# Design review: a nanobody against 4-hydroxybenzoyl-CoA thioesterase

An arginine on a β-strand, flanked by an aspartate and a glutamate, marked the site studied here on 4-hydroxybenzoyl-CoA thioesterase from Alphaproteobacteria. The binder was a 113-residue nanobody. Every structure and binding outcome below was computed, and none was measured.

Target sequence: MGILNHYSVQVDWGDCDPAGIVFYPNFYRWMDRGFWLLFESRSLTLEALKRRFGVFGGPLVDTSATFVSPARMGDELTVTSCIDDWSRKSFRLRHEFTCKDKEIASGFETRVWGVKKADGAIRAGIIPDEVKALFS

Starting nanobody: DVQLQASGGGSVQAGGSLRLSCVASQNLSKFSTVGWYRQVPGSQRERVALIMAGHPTYAGSVEGRFTISRDNAKNSIYLQMNNLKPEDSAVYYCRARTRRAYWGQGTQVTVSS

Here is the predicted structure of the unmutated complex.
Amino acid sequence: MGILNHYSVQVDWGDCDPAGIVFYPNFYRWMDRGFWLLFESRSLTLEALKRRFGVFGGPLVDTSATFVSPARMGDELTVTSCIDDWSRKSFRLRHEFTCKDKEIASGFETRVWGVKKADGAIRAGIIPDEVKALFS
Amino acid sequence: DVQLQASGGGSVQAGGSLRLSCVASQNLSKFSTVGWYRQVPGSQRERVALIMAGHPTYAGSVEGRFTISRDNAKNSIYLQMNNLKPEDSAVYYCRARTRRAYWGQGTQVTVSS
């Protein structure tokens, strides 16, 4: 059984477009936050990633979202995140957005294990088995 | 492409049970997220049950009465529906998802009082 993380977003009017529904790029902001909160739930803060693995982030290489129902000011969204696929140098997150059991949106992010090299470049590195184990 | 075939719908009296089945044409284990949705004419399709990272979740209206499961060896997704109510009447759709969602054709559940 894999690891899930949940967090809540209170939709504010500043999150909405002129039509009064959530401006869609905010879902991507919330997926990015979901990624970090999921890692932090396993004690993998950015600082810990740098210190323990020389990893300076999870650069995004692919993402998409599907929008099912609008979310509006005053809604409380629950963001549920997990890692749903591991490769040698990349991993994929699944994010689900709900409001009171109603599906609002869902999405994924494919990220690489971003190792900082001696020349300062961030490149995809091999993901240690111990990291994968923290999410299983 | 994967095809999903839903079955097991039918008519039942309130308080009864039904078991829905959904068979995938290809390896179901590649789908991290599977679920069941339902739709009443004139309404939006709503989530009934979802398995995500091995965790089942349920709509509040069905929690305690419905159980979702998957059997990757049989490429199948199931929904056990107990203590059915007239409000559960709908077309039920299975879904399997990775980057894209694949939907079954739907199976009608009708619960009479």

Numbering runs sequentially along each chain, without an antibody scheme. In the starting model, the arginine, target R94, met the binder's CDR3, while CDR2 lay against the target's N-terminus and neighbouring strands. Each mutant carried substitutions in the binder and was compared with the incumbent, the best design up to that point.

## S32D, L50I and R97V

The thing to know about S32D, L50I and R97V is that together they weakened the predicted interaction. In CDR1, S32 had hydrogen-bonded to target D84. L50 in CDR2 had grazed target E96, and R97 in CDR3 had lain against target R94 and bonded to S106. The mutant had no reliable pose. An aspartate beside D84 may have been repelled, but the substitutions could not be judged separately.

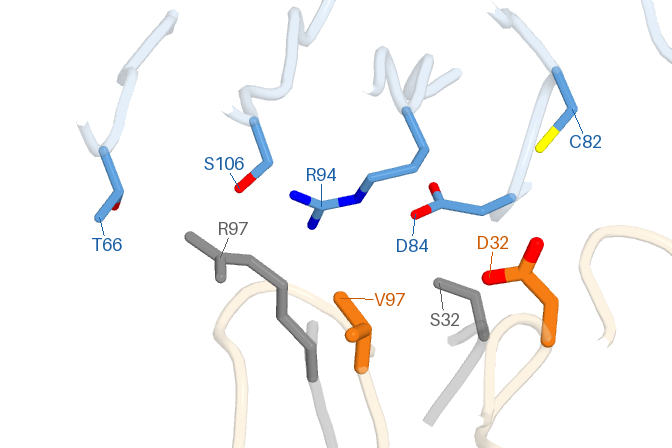
R97V and S32D near target D84, R94 and S106, with old side chains gray, new ones orange and target residues blue. Dashes in these pictures mark polar contacts in a single prediction; the text goes by what most predictions agree on, which may be fewer bonds.

## R99Y

The computed annotation for R99Y was affinity-reducing. R99, in CDR3, had rested on target F108, close to the like charge of R92. Tyrosine might have suited an aromatic neighbour, yet no dependable pose emerged, and the reason remained unclear.

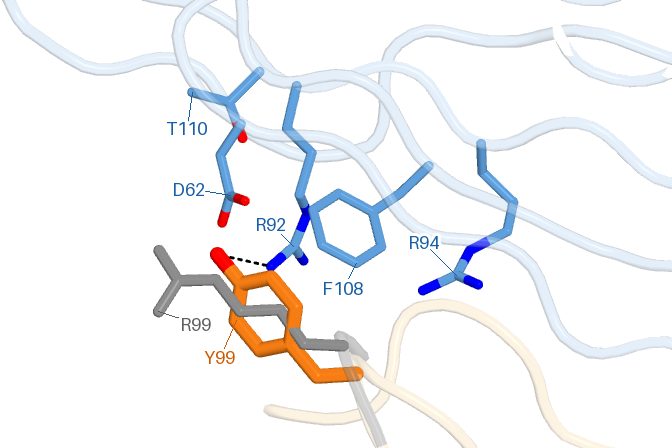
R99Y with target D62, R92, R94 and F108.

## H55Y

In the H55Y mutant, the binder's predicted hold on the target was weaker. H55, in CDR2, had packed against target M1 and L4 and hydrogen-bonded to the G2 backbone. The mutant could not be placed with confidence. The larger rigid ring may have fitted poorly against the N-terminus.

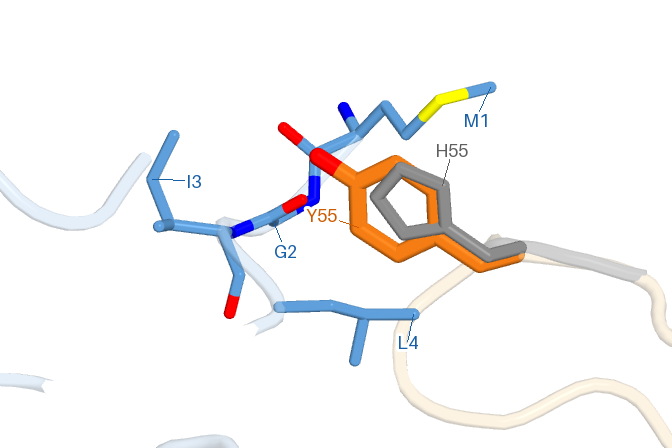
H55Y laid onto the earlier design's pose, beside target M1, G2, I3 and L4.

## H55R

What H55R did, basically, was leave predicted binding about where it was. Arginine reproduced histidine's packing on target M1 and L4 and its bond to the G2 backbone, plausibly because it combines a flexible stem with hydrogen-bond donors. Elsewhere, framework Y37 lost its bond to target E103. The starting design remained the incumbent.

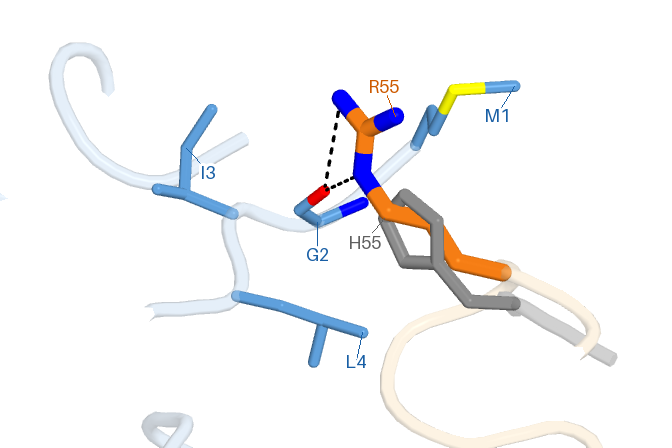
H55R beside target M1, G2, I3 and L4.

## G54A

Applied to this binder, G54A was predicted to be detrimental to binding. G54, in CDR2, had only brushed target M1, so its contacts did not explain why the mutant lacked a credible pose. The loop may have needed a backbone conformation that glycine adopts more easily than alanine.

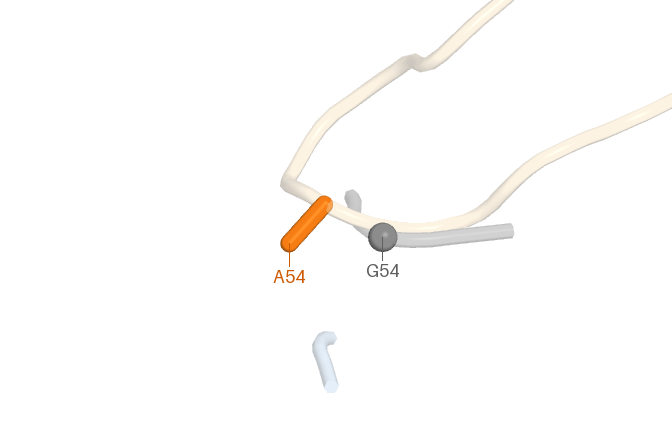
G54A, with no target residue close enough to be drawn.

## S32H, L50Y and H55M

Modelling S32H, L50Y and H55M together suggested poorer binding. The set placed rings where binder S32 had bonded to target D84 and L50 had skimmed E96, and it removed the histidine that bonded to target G2. No pose was trustworthy. Crowding was a possible cause, though no single substitution could be blamed.

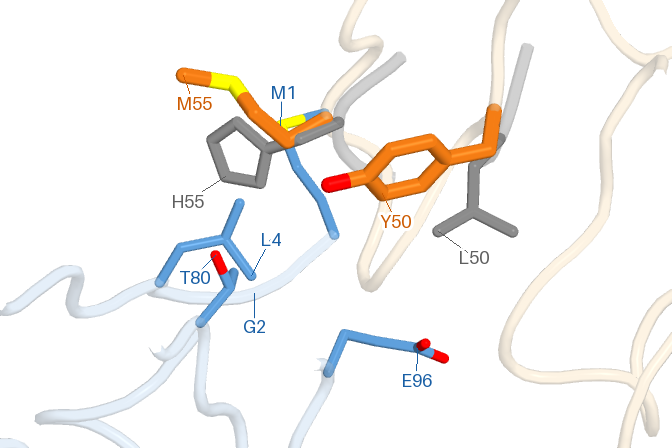
H55M and L50Y with target M1, G2, L4, T80 and E96.

## T57I

The thing to know about T57I is that it greatly strengthened the predicted interaction. T57, in CDR2, had made no consistent contact, whereas isoleucine lightly touched target L4 and T80. Binder R97 lost its bond to target S106.

Exchanging a hydroxyl for hydrocarbon probably extended the nonpolar patch where binder M52 already met L4 and T80, although such light contact hardly accounted for the size of the gain. This mutant became the incumbent.

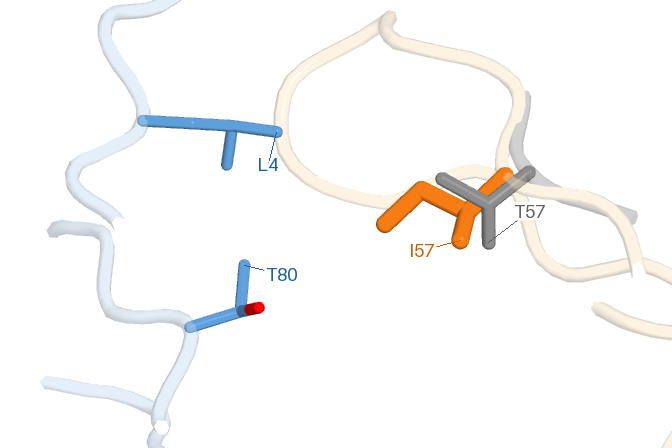
T57I beside target L4 and T80.

## T98D

The computed annotation for T98D was affinity-enhancing. T98, in CDR3, had hydrogen-bonded through its backbone to target R94. Aspartate kept that bond and added a salt bridge to target R92, while binder S32 gained a bond to R94. A negative charge beside these arginines apparently outweighed the cost of approaching target D84. T98D was carried forward with T57I.

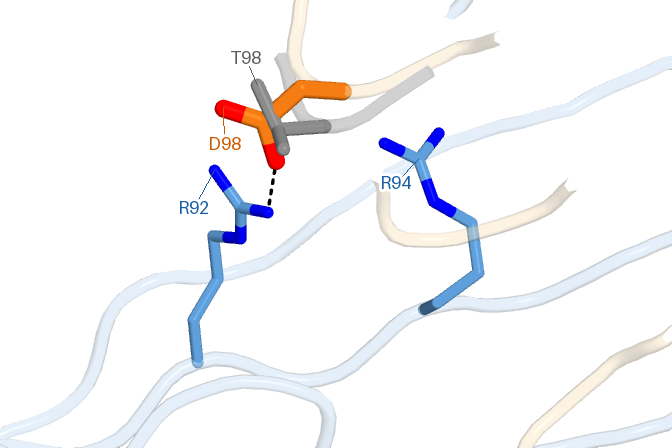
T98D beside target R92 and R94.

## A59G

In the A59G mutant, the predicted hold on the target was essentially unchanged. A59, at the end of CDR2, had packed against target D101, which glycine only grazed. The methyl group therefore seemed to contribute little. The incumbent kept its alanine.

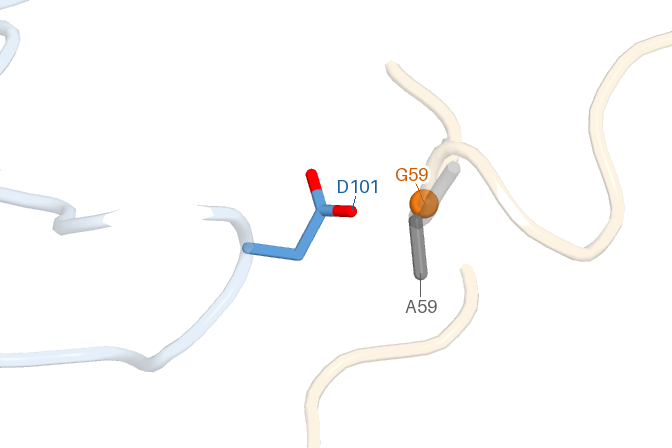
A59G beside target D101.

## A59V, R97Y and R99Y

What A59V, R97Y and R99Y did together was sharply reduce predicted binding. Each kept its predecessor's packing partner on the target: V59 met D101, Y97 met R94 and Y99 met F108. However, the salt bridge that R99 made to target D62 in the incumbent disappeared, as did the D98 bridge to target R92 and the S32 bond to R94.

New packing of binder L50 on target E96 and fewer like-charge pairings evidently did not compensate. The result agreed with the earlier setback for R99Y alone, without isolating its share here.

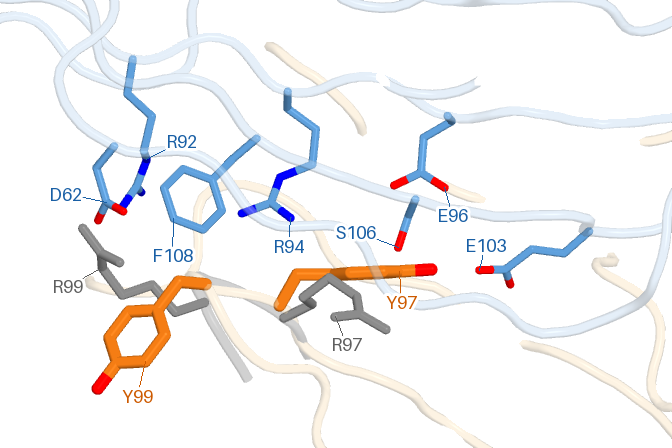
R99Y and R97Y with target D62, R92, R94, E96 and F108.

## S32W

Applied to the incumbent, S32W was predicted to be highly detrimental to binding. The small CDR1 serine had been bonding to both target D84 and R94. With tryptophan there, the model found no convincing pose, suggesting that this polar spot could not accommodate a bulky indole.

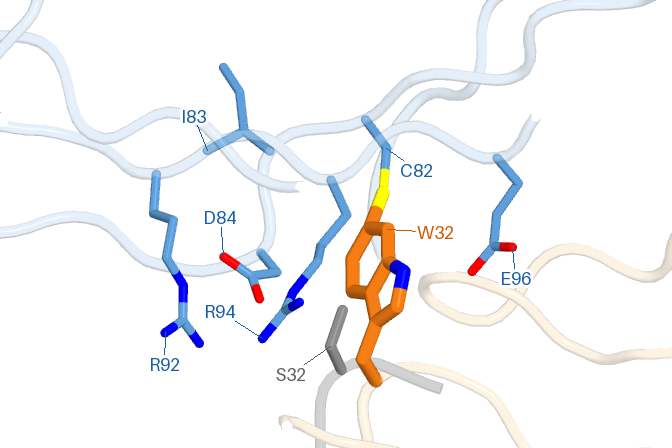
S32W with target C82, D84, R92 and R94.

## T33Q

Modelling T33Q suggested poorer binding. T33, in CDR1, had made only glancing contact with target R94 and E96. Glutamine packed on R94 and hydrogen-bonded to E96, and binder R97 regained its bond to target S106.

In exchange, binder R95 lost its salt bridge to target E103, S32 its bond to R94, and A59 its packing on D101. The longer side chain seemed to gain local contacts by unsettling others across the interface.

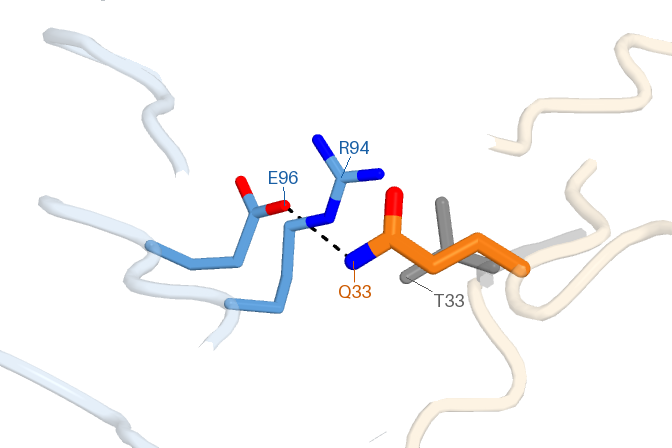
T33Q beside target R94 and E96.

## H55V, R97E and D98T

The thing to know about H55V, R97E and D98T is that together they greatly weakened the predicted interaction. V55 stayed against target M1 and L4 but lacked the bond to G2. E97 formed a salt bridge with target R94, at the price of sitting near the like charge of E96. Restoring threonine at 98 gave up both the bridge to target R92 and the backbone bond to R94.

Binder S32 and Y37 also lost hydrogen bonds, although L50 and R95 gained contacts with target E96. Undoing the favourable T98D probably contributed, but the other substitutions may have too.

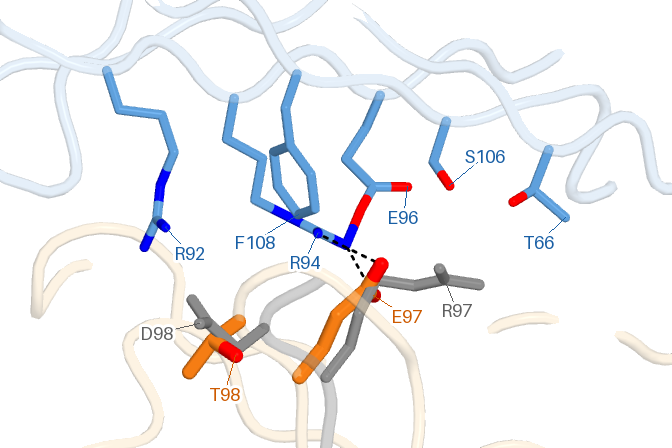
R97E and D98T with target R92, R94 and E96.

## S32N

The computed annotation for S32N was strongly affinity-reducing. Asparagine still packed against target D84 but made neither of serine's hydrogen bonds to D84 and R94. The return of the bond from binder R97 to target S106 did not rescue it. Polarity alone appeared insufficient at 32, where the short reach of a hydroxyl probably mattered.

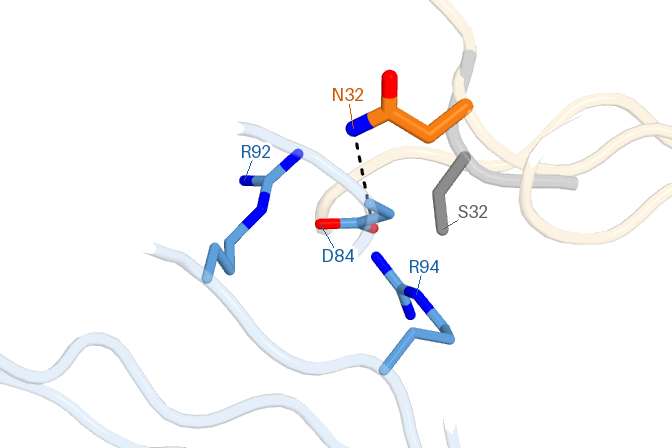
S32N with target D84, R92 and R94.

## S32Y, Y58H and R97H

In the mutant combining S32Y, Y58H and R97H, the predicted hold was much weaker. Y32 lay against target D84 without serine's hydrogen bonds. H58, in CDR2, skimmed target D101 just as tyrosine had. H97 hydrogen-bonded to target R94 in place of arginine's packing, while binder D98 lost its bridge to R92. The result fitted the other substitutions at 32, though Y32 was not tested alone.

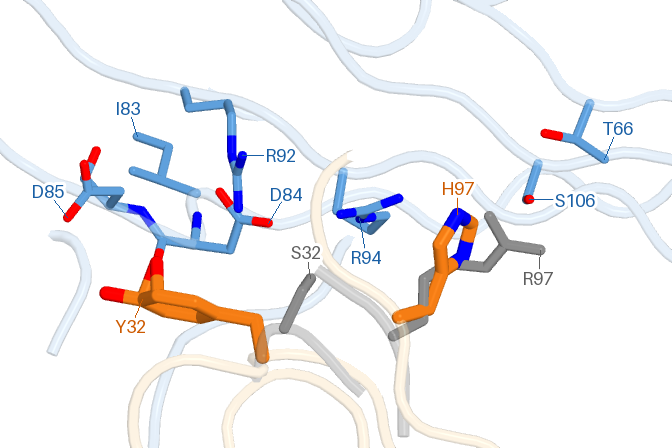
S32Y and R97H with target D84, R92, R94 and S106.

## H55V, R97M and A101S

What H55V, R97M and A101S did together was boost predicted binding. V55 traded the hydrogen bond to target G2 for packing along M1, G2 and L4. M97 rested on target E96, removing the positive charge that had sat beside R94. Position 101 in CDR3 made no lasting contact as either alanine or serine.

In the framework, Q44 gained packing on target S69 and R45 formed a backbone-to-backbone bond with E103, although E46 approached the like charge of target D101. The bonds from binder S32 to target R94 and from Y37 to E103 were lost.

A neutral, flexible residue may have suited the mixed charges around 97, but credit belonged to the set, especially as H55V had also appeared in a much poorer mutant. All three substitutions entered the incumbent.

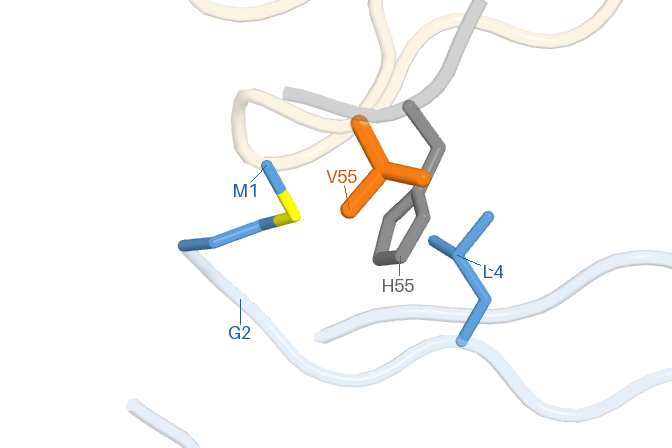
H55V beside target M1, G2 and L4.

## M52S

Applied to this incumbent, M52S was predicted to be severely detrimental to binding. M52, in CDR2, had packed across target L4, T80, S81, C82, R94 and E96. Serine was too short to fill that space, and the binder adopted a different pose, with its S52 hydrogen-bonded to target R52. The methionine had apparently anchored the original arrangement, and it was retained.

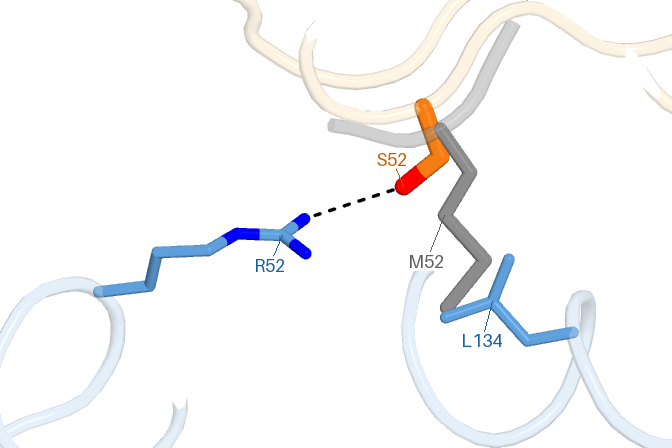
M52S with the old binder laid onto the new pose, near target R52 and L134.

## The resulting design

The best design carried H55V, T57I, R97M, T98D and A101S. It had a confidently modelled interface and was predicted to bind far better than the starting nanobody.

Final sequence: DVQLQASGGGSVQAGGSLRLSCVASQNLSKFSTVGWYRQVPGSQRERVALIMAGVPIYAGSVEGRFTISRDNAKNSIYLQMNNLKPEDSAVYYCRAMDRRSYWGQGTQVTVSS

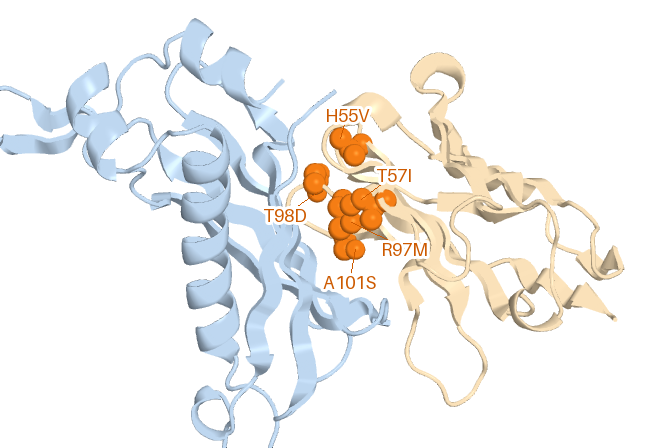
The whole final complex, with the target pale blue, the binder pale orange and side chains that differ from the start as orange spheres.

## What this target wants

The predictions favoured nonpolar CDR2 side chains around target L4: a long methionine at 52 reaching across the strands, and isoleucine at 57. Valine at 55 suited the N-terminus in the best combination, and histidine or arginine also served there. Glycine was preferred to alanine at 54.

Around target R94, they favoured serine at 32, bonded to D84, and aspartate at 98. The aspartate's backbone bond to R94 persisted in the final model, although its bridge to R92 was no longer a clear contact. Methionine at 97 was supported only as part of a set. Binder R95 paired with target E96 and E103, R99 covered F108, and framework R45, R47 and G60 made backbone bonds to the stretch from target D101 to E103.

The models argued against larger residues at 32, glutamine at 33, tyrosine at 55 or 99, and shortening M52 to serine. They did not reliably reward a new hydrogen bond or salt bridge when established contacts were lost alongside it.